Designing an antibody Fv against a Flavobacteriaceae N-acetyltransferase

The starting design is an antibody Fv that sits across strands, loops and the edge of a helix on its target, an N-acetyltransferase from Flavobacteriaceae, or possibly one domain of it.

Target sequence: MSLEIKKNDFLRQFETKIEDCLIKLEYSEQAKNIFLTRFEIHKSLPAEKYQDLFIKLVLDQLAEEEHKVVPTCPKVAAFFKKHRAEYKHLLPAGITL

Starting design: VH: QVQLVESGGGVVKPGGSLRVSCVVSGFTVNEYHMHWVRQAPGKGLEWVSSIIGEVDIINYAESVKGRFTISRDNAKNSLYLQMNSLRAEDTAVYYCARNEDPHNPLFSMDPWGQGTLVTVSS VL: QAVVTQPPSVSGAPGQRVIISCTGSGSSNFTDNYVHWYQQLPGTAPKLLIYGNNNRPSGVPDRFSGSKSGTSASLAITGLQAEDEADYYCQSNLDVLQLVFGGGTKLTVL

Numbering is sequential along each chain, and binder residues are labelled heavy or light. In CDR-H2, heavy I52 rests on target T72, heavy V55 on target T72, P74 and A77, heavy I57 on target P71, I95 and L97, and heavy N59 on target I95. In CDR-H3, heavy P105 and F107 cover target F35, and the proline also meets target S28 and Q30, hydrogen-bonding to the latter through its backbone. Light Y34 lies against target Q30, light V96 against target N33, F35, V70 and P92, and light L97 against target I95.

All structures and outcomes here are computed, not measured by experiment. Each step mutates the best design so far, the incumbent, and is compared with it.

Step 1 makes light Y34R in CDR-L1, where the tyrosine lies against target Q30. The predicted interaction is undisturbed by the mutation, and the incumbent stays. The arginine finds no lasting partner, which suggests that the ring's contact contributes little at this stage.

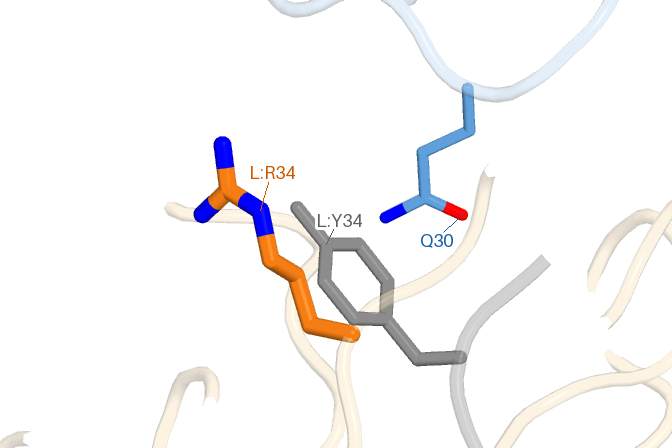
Light Y34R beside target Q30, with the old side chain in gray, the new one in orange and target residues in blue. Dashes in these pictures mark polar contacts in a single prediction; the text goes by what most predictions agree on, which may be fewer bonds.

Step 2 pairs light D32S with light V96N. The aspartate, in CDR-L1, grazes target A31, while the valine, in CDR-L3, rests on target N33, F35, V70 and P92. In the model, the pair appears to boost binding, and both are carried forward. The serine settles against target A31, whereas the asparagine only brushes target P92, A93 and I95. Light N33 gains target Q30 and light L97 gains target V70, though heavy I57 loses target I95. The light loops may be seating better, but neither mutation can be credited alone.

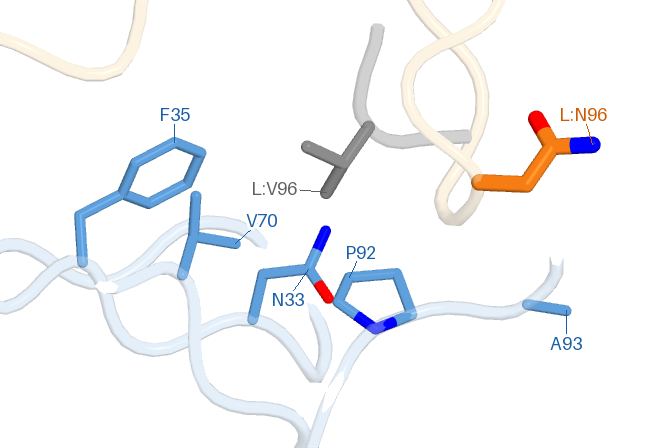
Light V96N with target N33, F35, V70, P92 and A93.

Step 3 tries light N96G, removing the side chain that brushes target P92, A93 and I95. This binder is a weaker predicted hit than the incumbent and is set aside. Glycine keeps those faint contacts, but neighbouring light D95 loses its backbone hydrogen bond to target N33. Glycine's flexibility may loosen the loop.

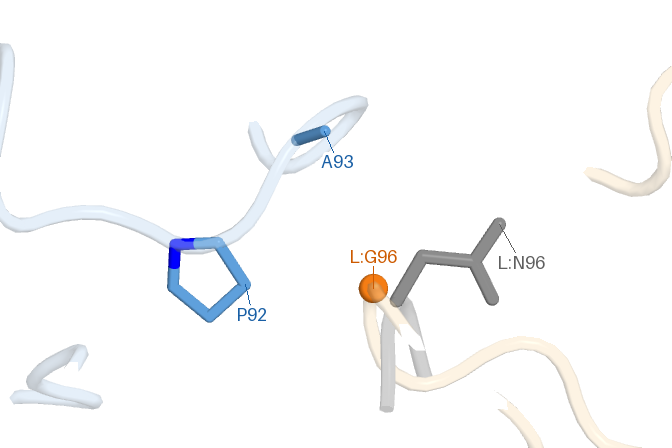
Light N96G with target P92 and A93.

Step 4 combines heavy G53S and I57V in CDR-H2. The glycine skims target T72, and the isoleucine leans on target P71 and L97. The two mutations undermine the modelled interaction and are dropped. Serine still skims target T72, and valine keeps the isoleucine's partners while adding target I95. Light L97 gains target F35, but light N33 loses target Q30. The local contacts do not explain the decline.

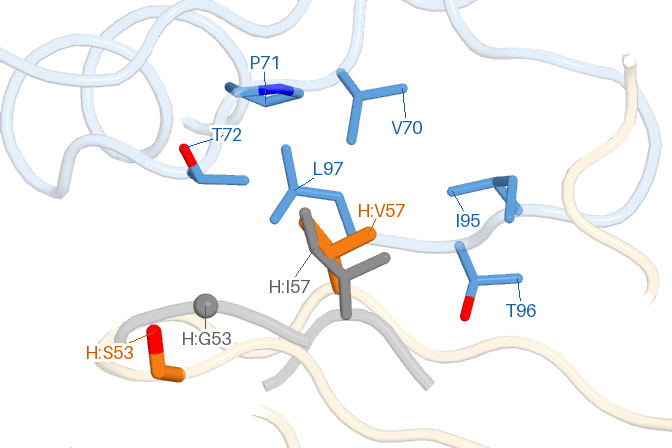
Heavy I57V and G53S with target V70, P71, T72, I95, T96 and L97.

Step 5 makes heavy N59L, at a CDR-H2 position resting on target I95. The mutation appears neutral for predicted binding and is not kept. Leucine rests on the same residue. A nonpolar side chain seems a natural partner for isoleucine, but here an amide apparently serves as well.

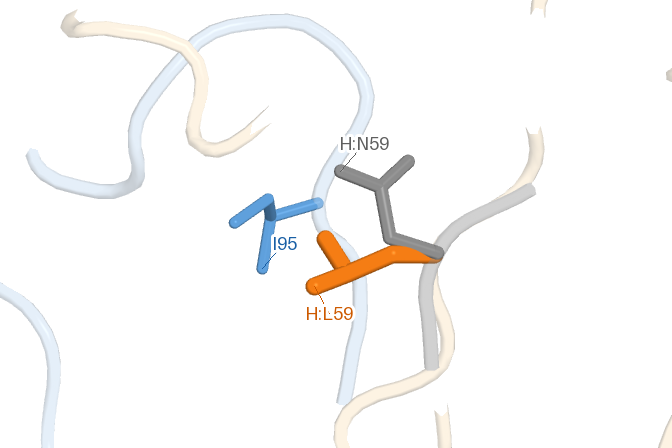
Heavy N59L with target I95.

Step 6 brings heavy G53R and I58L. The glycine is marginally in touch with target T72, and the isoleucine with target I95 and T96. The result is a weaker predicted hit, so the incumbent stands. Arginine only grazes target T37 and T72, while the leucine's backbone hydrogen-bonds to that of target T96. As in step 4, light L97 gains target F35 and light N33 loses target Q30. Both steps replace heavy G53, hinting that a side chain there shifts the fit, though neither tests it alone.

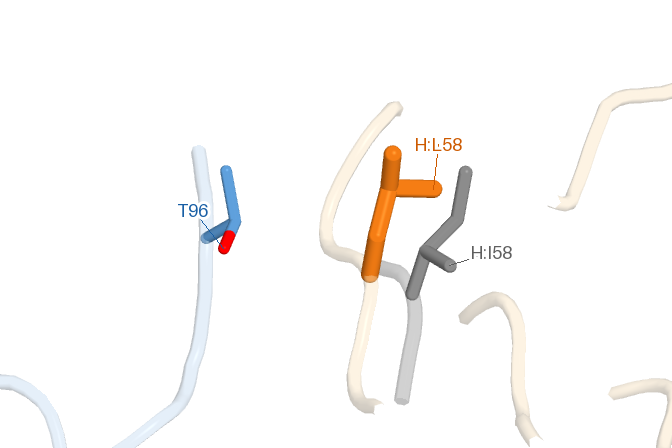
Heavy I58L with target T96.

Step 7 makes light N93L and L94S in CDR-L3. The asparagine hydrogen-bonds to target Q30, and the leucine has no settled partner. With these mutations the predicted interaction is reinforced, and both enter the incumbent. The new leucine lies against target Q30, and the serine brushes target A31 and N33. Heavy P105 gains a backbone hydrogen bond to target Q30, light S32 bonds backbone to backbone with target A31, and light N33 also meets that alanine. Together the mutations seem to trade a side-chain hydrogen bond for a snugger fit that lets backbone groups do the bonding.

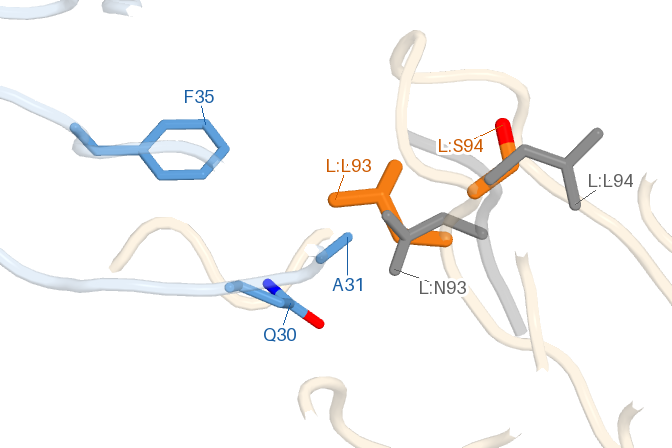
Light N93L and L94S with target Q30, A31 and F35.

Step 8 tries light N55K in CDR-L2, where the asparagine makes no regular contact with the target. Computed binding appears unaffected, and the incumbent is unchanged. The lysine is no more engaged, so its charge probably has nothing to act on.

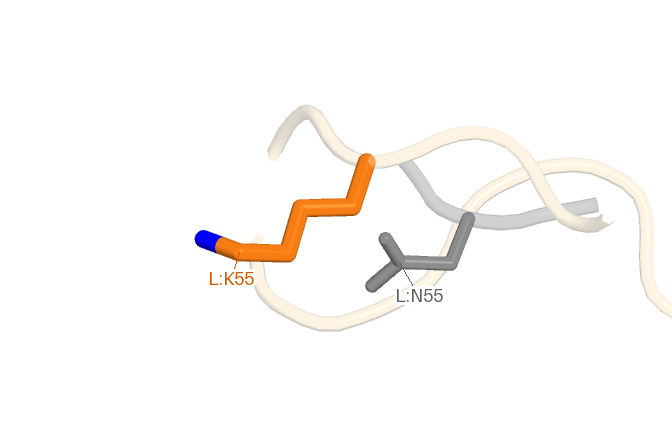
Light N55K, with no target residue close enough to be drawn.

Step 9 makes heavy H33F in CDR-H1, where the histidine just reaches target T72. This binder is a stronger predicted hit and becomes the incumbent. Phenylalanine sits firmly against target T72, while heavy V55 gives up that contact. As a lone mutation it earns the credit, probably because a slightly larger, nonpolar ring covers the threonine's methyl group better.

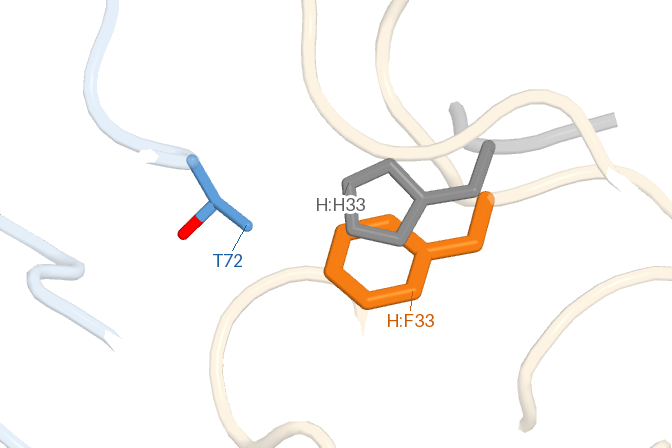
Heavy H33F with target T72.

Step 10 combines heavy F33W with light L93I and L97G. Heavy F33 rests on target T72, light L93 on target Q30 and A31, and light L97 on target F35, V70, P92 and I95. The three together undermine the modelled interaction, and none is kept. Tryptophan holds target T72, and isoleucine meets target Q30 and F35. Glycine abandons the nonpolar patch and makes a backbone hydrogen bond to target N33, as light D95 loses its own. Heavy Y60, heavy K65 and light S32 gain hydrogen bonds to the backbone of target G94, A93 and A31, respectively. Uncovering the patch plausibly outweighs these gains, although the other mutations may share the cost.

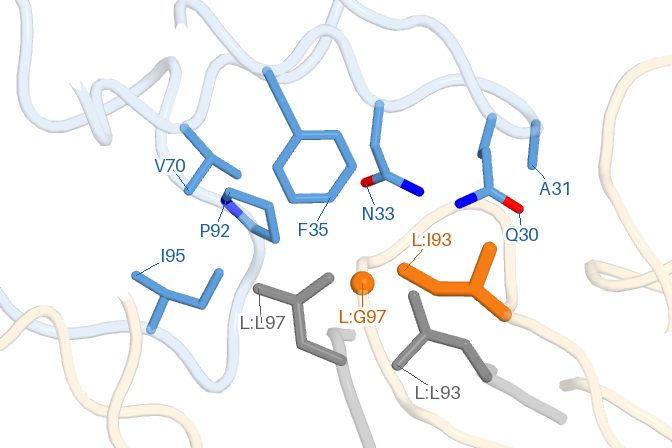
Light L97G and L93I with target Q30, A31, N33, F35, V70, P92 and I95.

Step 11 makes heavy I52V and G53L, where both old residues skim target T72. In the model, the pair appears to compromise binding and is discarded. Neither new residue stays in touch with the target. Heavy V55 regains target T72, but light N33 loses target A31. Replacing heavy G53 again accompanies a decline, perhaps because the loop needs glycine's backbone freedom.

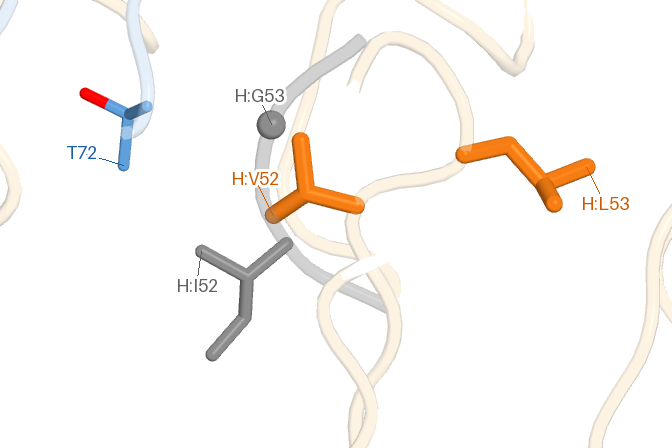
Heavy I52V and G53L with target T72.

Step 12 reverses two charges with heavy E31K and light D95R. The glutamate, in CDR-H1, has no steady partner, while the aspartate touches target A31 and hydrogen-bonds through its backbone to target N33. The predicted hit is comparable to the incumbent, which remains. Lysine stays unengaged, and arginine loses target A31 but keeps the backbone bond. Such a bond needs no particular side chain, which may explain the tolerance.

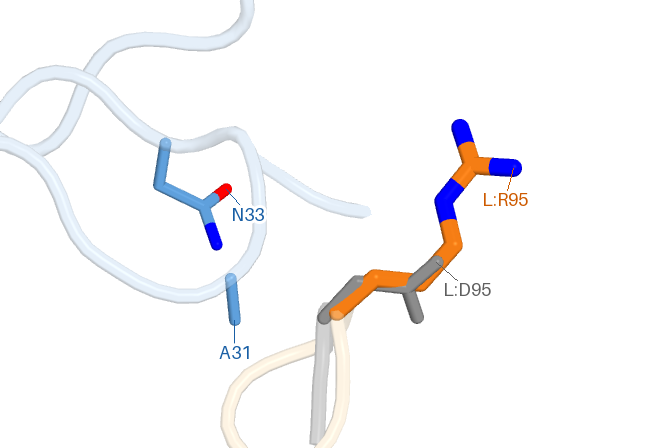
Light D95R with target A31 and N33.

Step 13 pairs heavy I57L with light N96A. The isoleucine lies on target P71, T72 and L97, and the asparagine brushes target P92, A93 and I95. These mutations leave the predicted interaction undisturbed and are not adopted. Leucine keeps the same partners and adds target I95, while alanine retains the faint contacts. Unlike glycine, alanine may restrain the backbone enough to preserve the loop's shape.

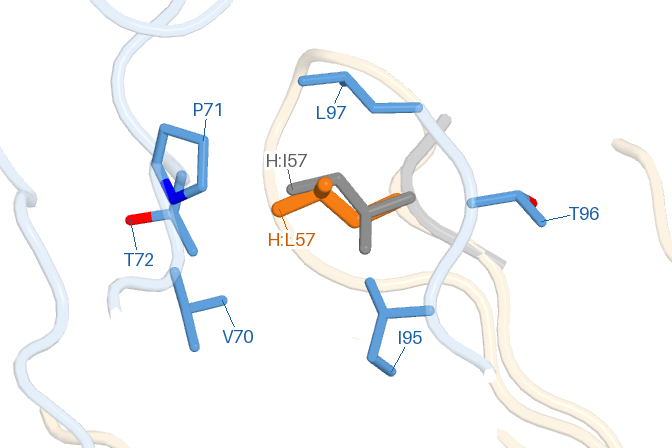
Heavy I57L with target V70, P71, T72, I95, T96 and L97.

Step 14 makes light L97V, shortening the side chain that covers target F35, V70, P92 and I95. The mutation appears to boost computed binding and is carried forward. Valine keeps target F35 and P92, and light D95 gains a salt bridge with target K32. A compact nonpolar side chain may let the loop settle better while still covering the core of the patch.

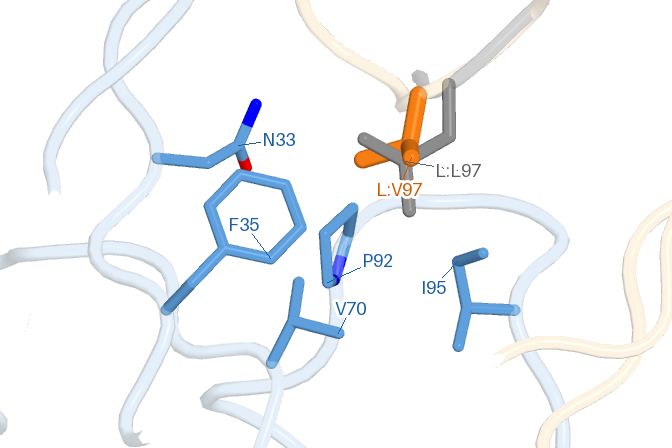
Light L97V with target N33, F35, V70, P92 and I95.

Step 15 tries heavy V55T in CDR-H2, where the valine rests on helical target A77. This binder is a comparable predicted hit, so the incumbent holds. Threonine touches target T72, P74 and A77, and heavy I52 also meets target T72. The side chains are similar in shape, and the added contacts apparently bring no net benefit.

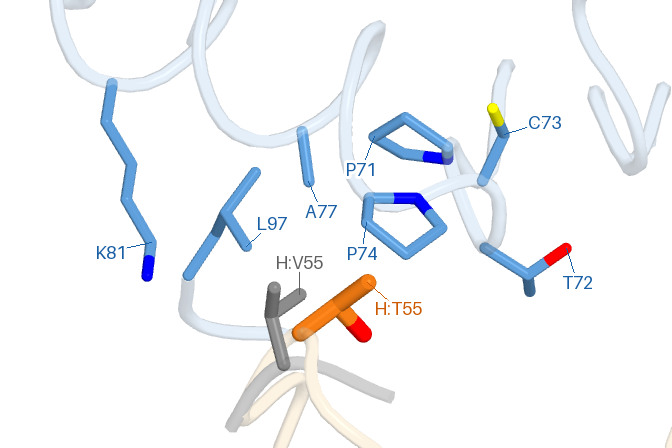
Heavy V55T with target P71, T72, C73, P74, A77, K81 and L97.

Step 16 makes light D95E and V97E. The aspartate has a salt bridge with target K32 and a backbone hydrogen bond to target N33, and the valine sits on target F35 and P92. The pair severely undermines the predicted interaction and is rejected. Light E95 loses both bonds and only grazes target N33. Light E97 hydrogen-bonds to target N33 but also presses against target F35, P92 and I95. Heavy P105 loses target T37, and light N33 loses target A31. Burying a charge among nonpolar residues is a likely cost, possibly compounded by the broken bonds.

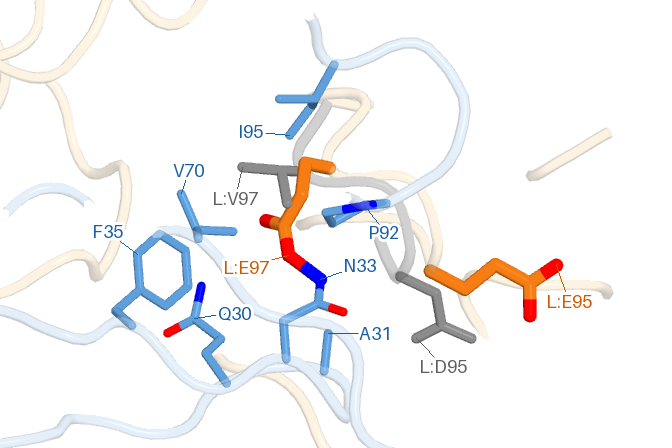
Light V97E and D95E with target Q30, A31, N33, F35, V70, P92 and I95.

Step 17 combines heavy I52D and V55T with light N33S. Heavy I52 grazes target V70, heavy V55 rests on target A77, and light N33 meets target Q30 and A31. In the model, the combination appears to boost binding, and all three join the incumbent. The aspartate has no lasting contact, and the serine keeps target Q30. The threonine touches target T72, P74 and A77 and adds a backbone hydrogen bond to target K81. Light L93 gains target A31, and light N96 settles on target A93 and hydrogen-bonds to its backbone, while light D95 loses its bonds to target K32 and N33. Since heavy V55T alone is neutral, the gain presumably needs at least one of its companions.

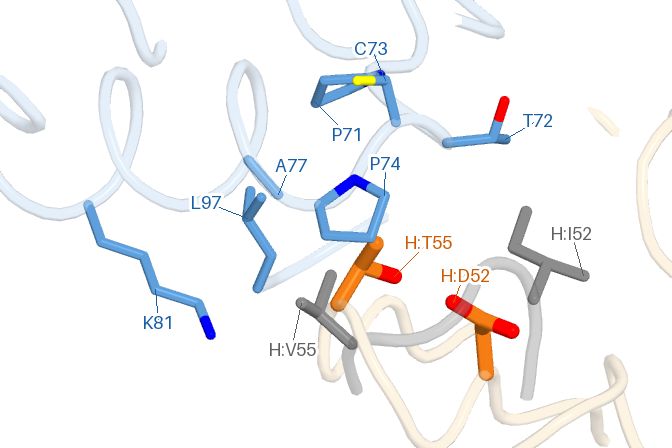
Heavy V55T and I52D with target P71, T72, C73, P74, A77, K81 and L97.

Step 18 makes heavy F107Y and light N96Y. The phenylalanine, in CDR-H3, lies against target F35, and the asparagine rests on target P92 and A93, bonding to the alanine's backbone. This binder is a weaker predicted hit and is not kept. Heavy Y107 holds target F35, but light Y96 only brushes target A93. Light D95 recovers its bonds to target K32 and N33, while light L93 loses target A31. Tyrosine may be too bulky for the asparagine's place, though the new heavy-chain hydroxyl could also matter.

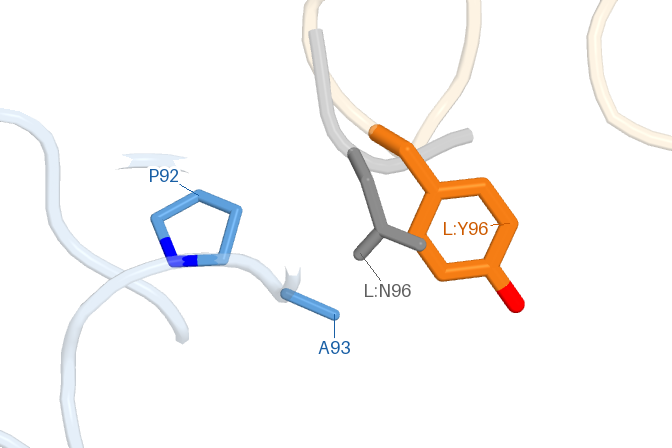
Light N96Y with target P92 and A93.

The best design overall comes from step 17. It carries heavy H33F, I52D and V55T, and light D32S, N33S, N93L, L94S, V96N and L97V. It is predicted to bind far better than the starting design, and its interface is modelled with confidence.

Final design: VH: QVQLVESGGGVVKPGGSLRVSCVVSGFTVNEYFMHWVRQAPGKGLEWVSSIDGETDIINYAESVKGRFTISRDNAKNSLYLQMNSLRAEDTAVYYCARNEDPHNPLFSMDPWGQGTLVTVSS VL: QAVVTQPPSVSGAPGQRVIISCTGSGSSNFTSSYVHWYQQLPGTAPKLLIYGNNNRPSGVPDRFSGSKSGTSASLAITGLQAEDEADYYCQSLSDNVQLVFGGGTKLTVL

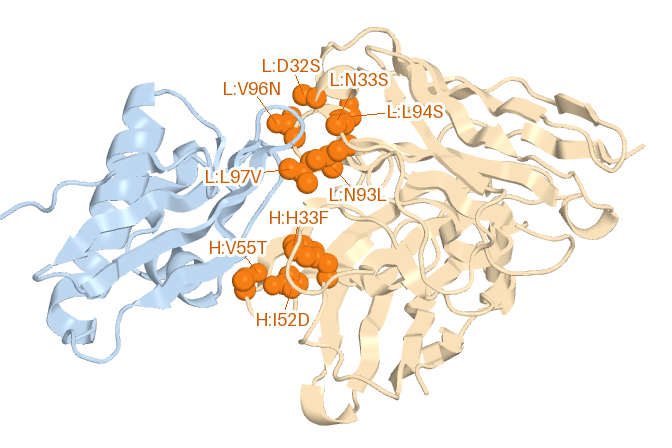
The final complex, with the target in pale blue, the binder in pale orange and side chains that differ from the start as orange spheres.

The predictions favor a binder that covers this target's nonpolar surfaces with side chains of fitting size. The clearest preferences, each shown by a lone mutation, are phenylalanine at heavy 33 against target T72 and valine at light 97 against target F35, P92 and I95. Heavy P105 and F107 complete the cover of target F35. Heavy 57, where isoleucine or leucine seems to serve, lies over target P71 and L97, and heavy 59 accepts asparagine or leucine against target I95.

Around these surfaces, the predictions favor a close fit with backbone hydrogen bonds. At target Q30 and A31, the best combination has leucine at light 93 and serines at light 32, 33 and 94, with bonds from heavy P105, light S32 and light Y34. Light N96 bonds to the backbone of target A93, and heavy I58 to that of target T96. At the helix, heavy E54 and T55 meet target P74, and heavy D56 forms a salt bridge with target K81. The salt bridge to target K32 appears dispensable, and adding positive charge away from the interface brings no predicted gain.

The predictions argue against glycine at light 96. Less certainly, because these mutations come with companions, they also disfavor tyrosine there, any replacement of heavy G53, and glycine or glutamate at light 97, with the steepest decline when glutamates occupy both light 95 and 97.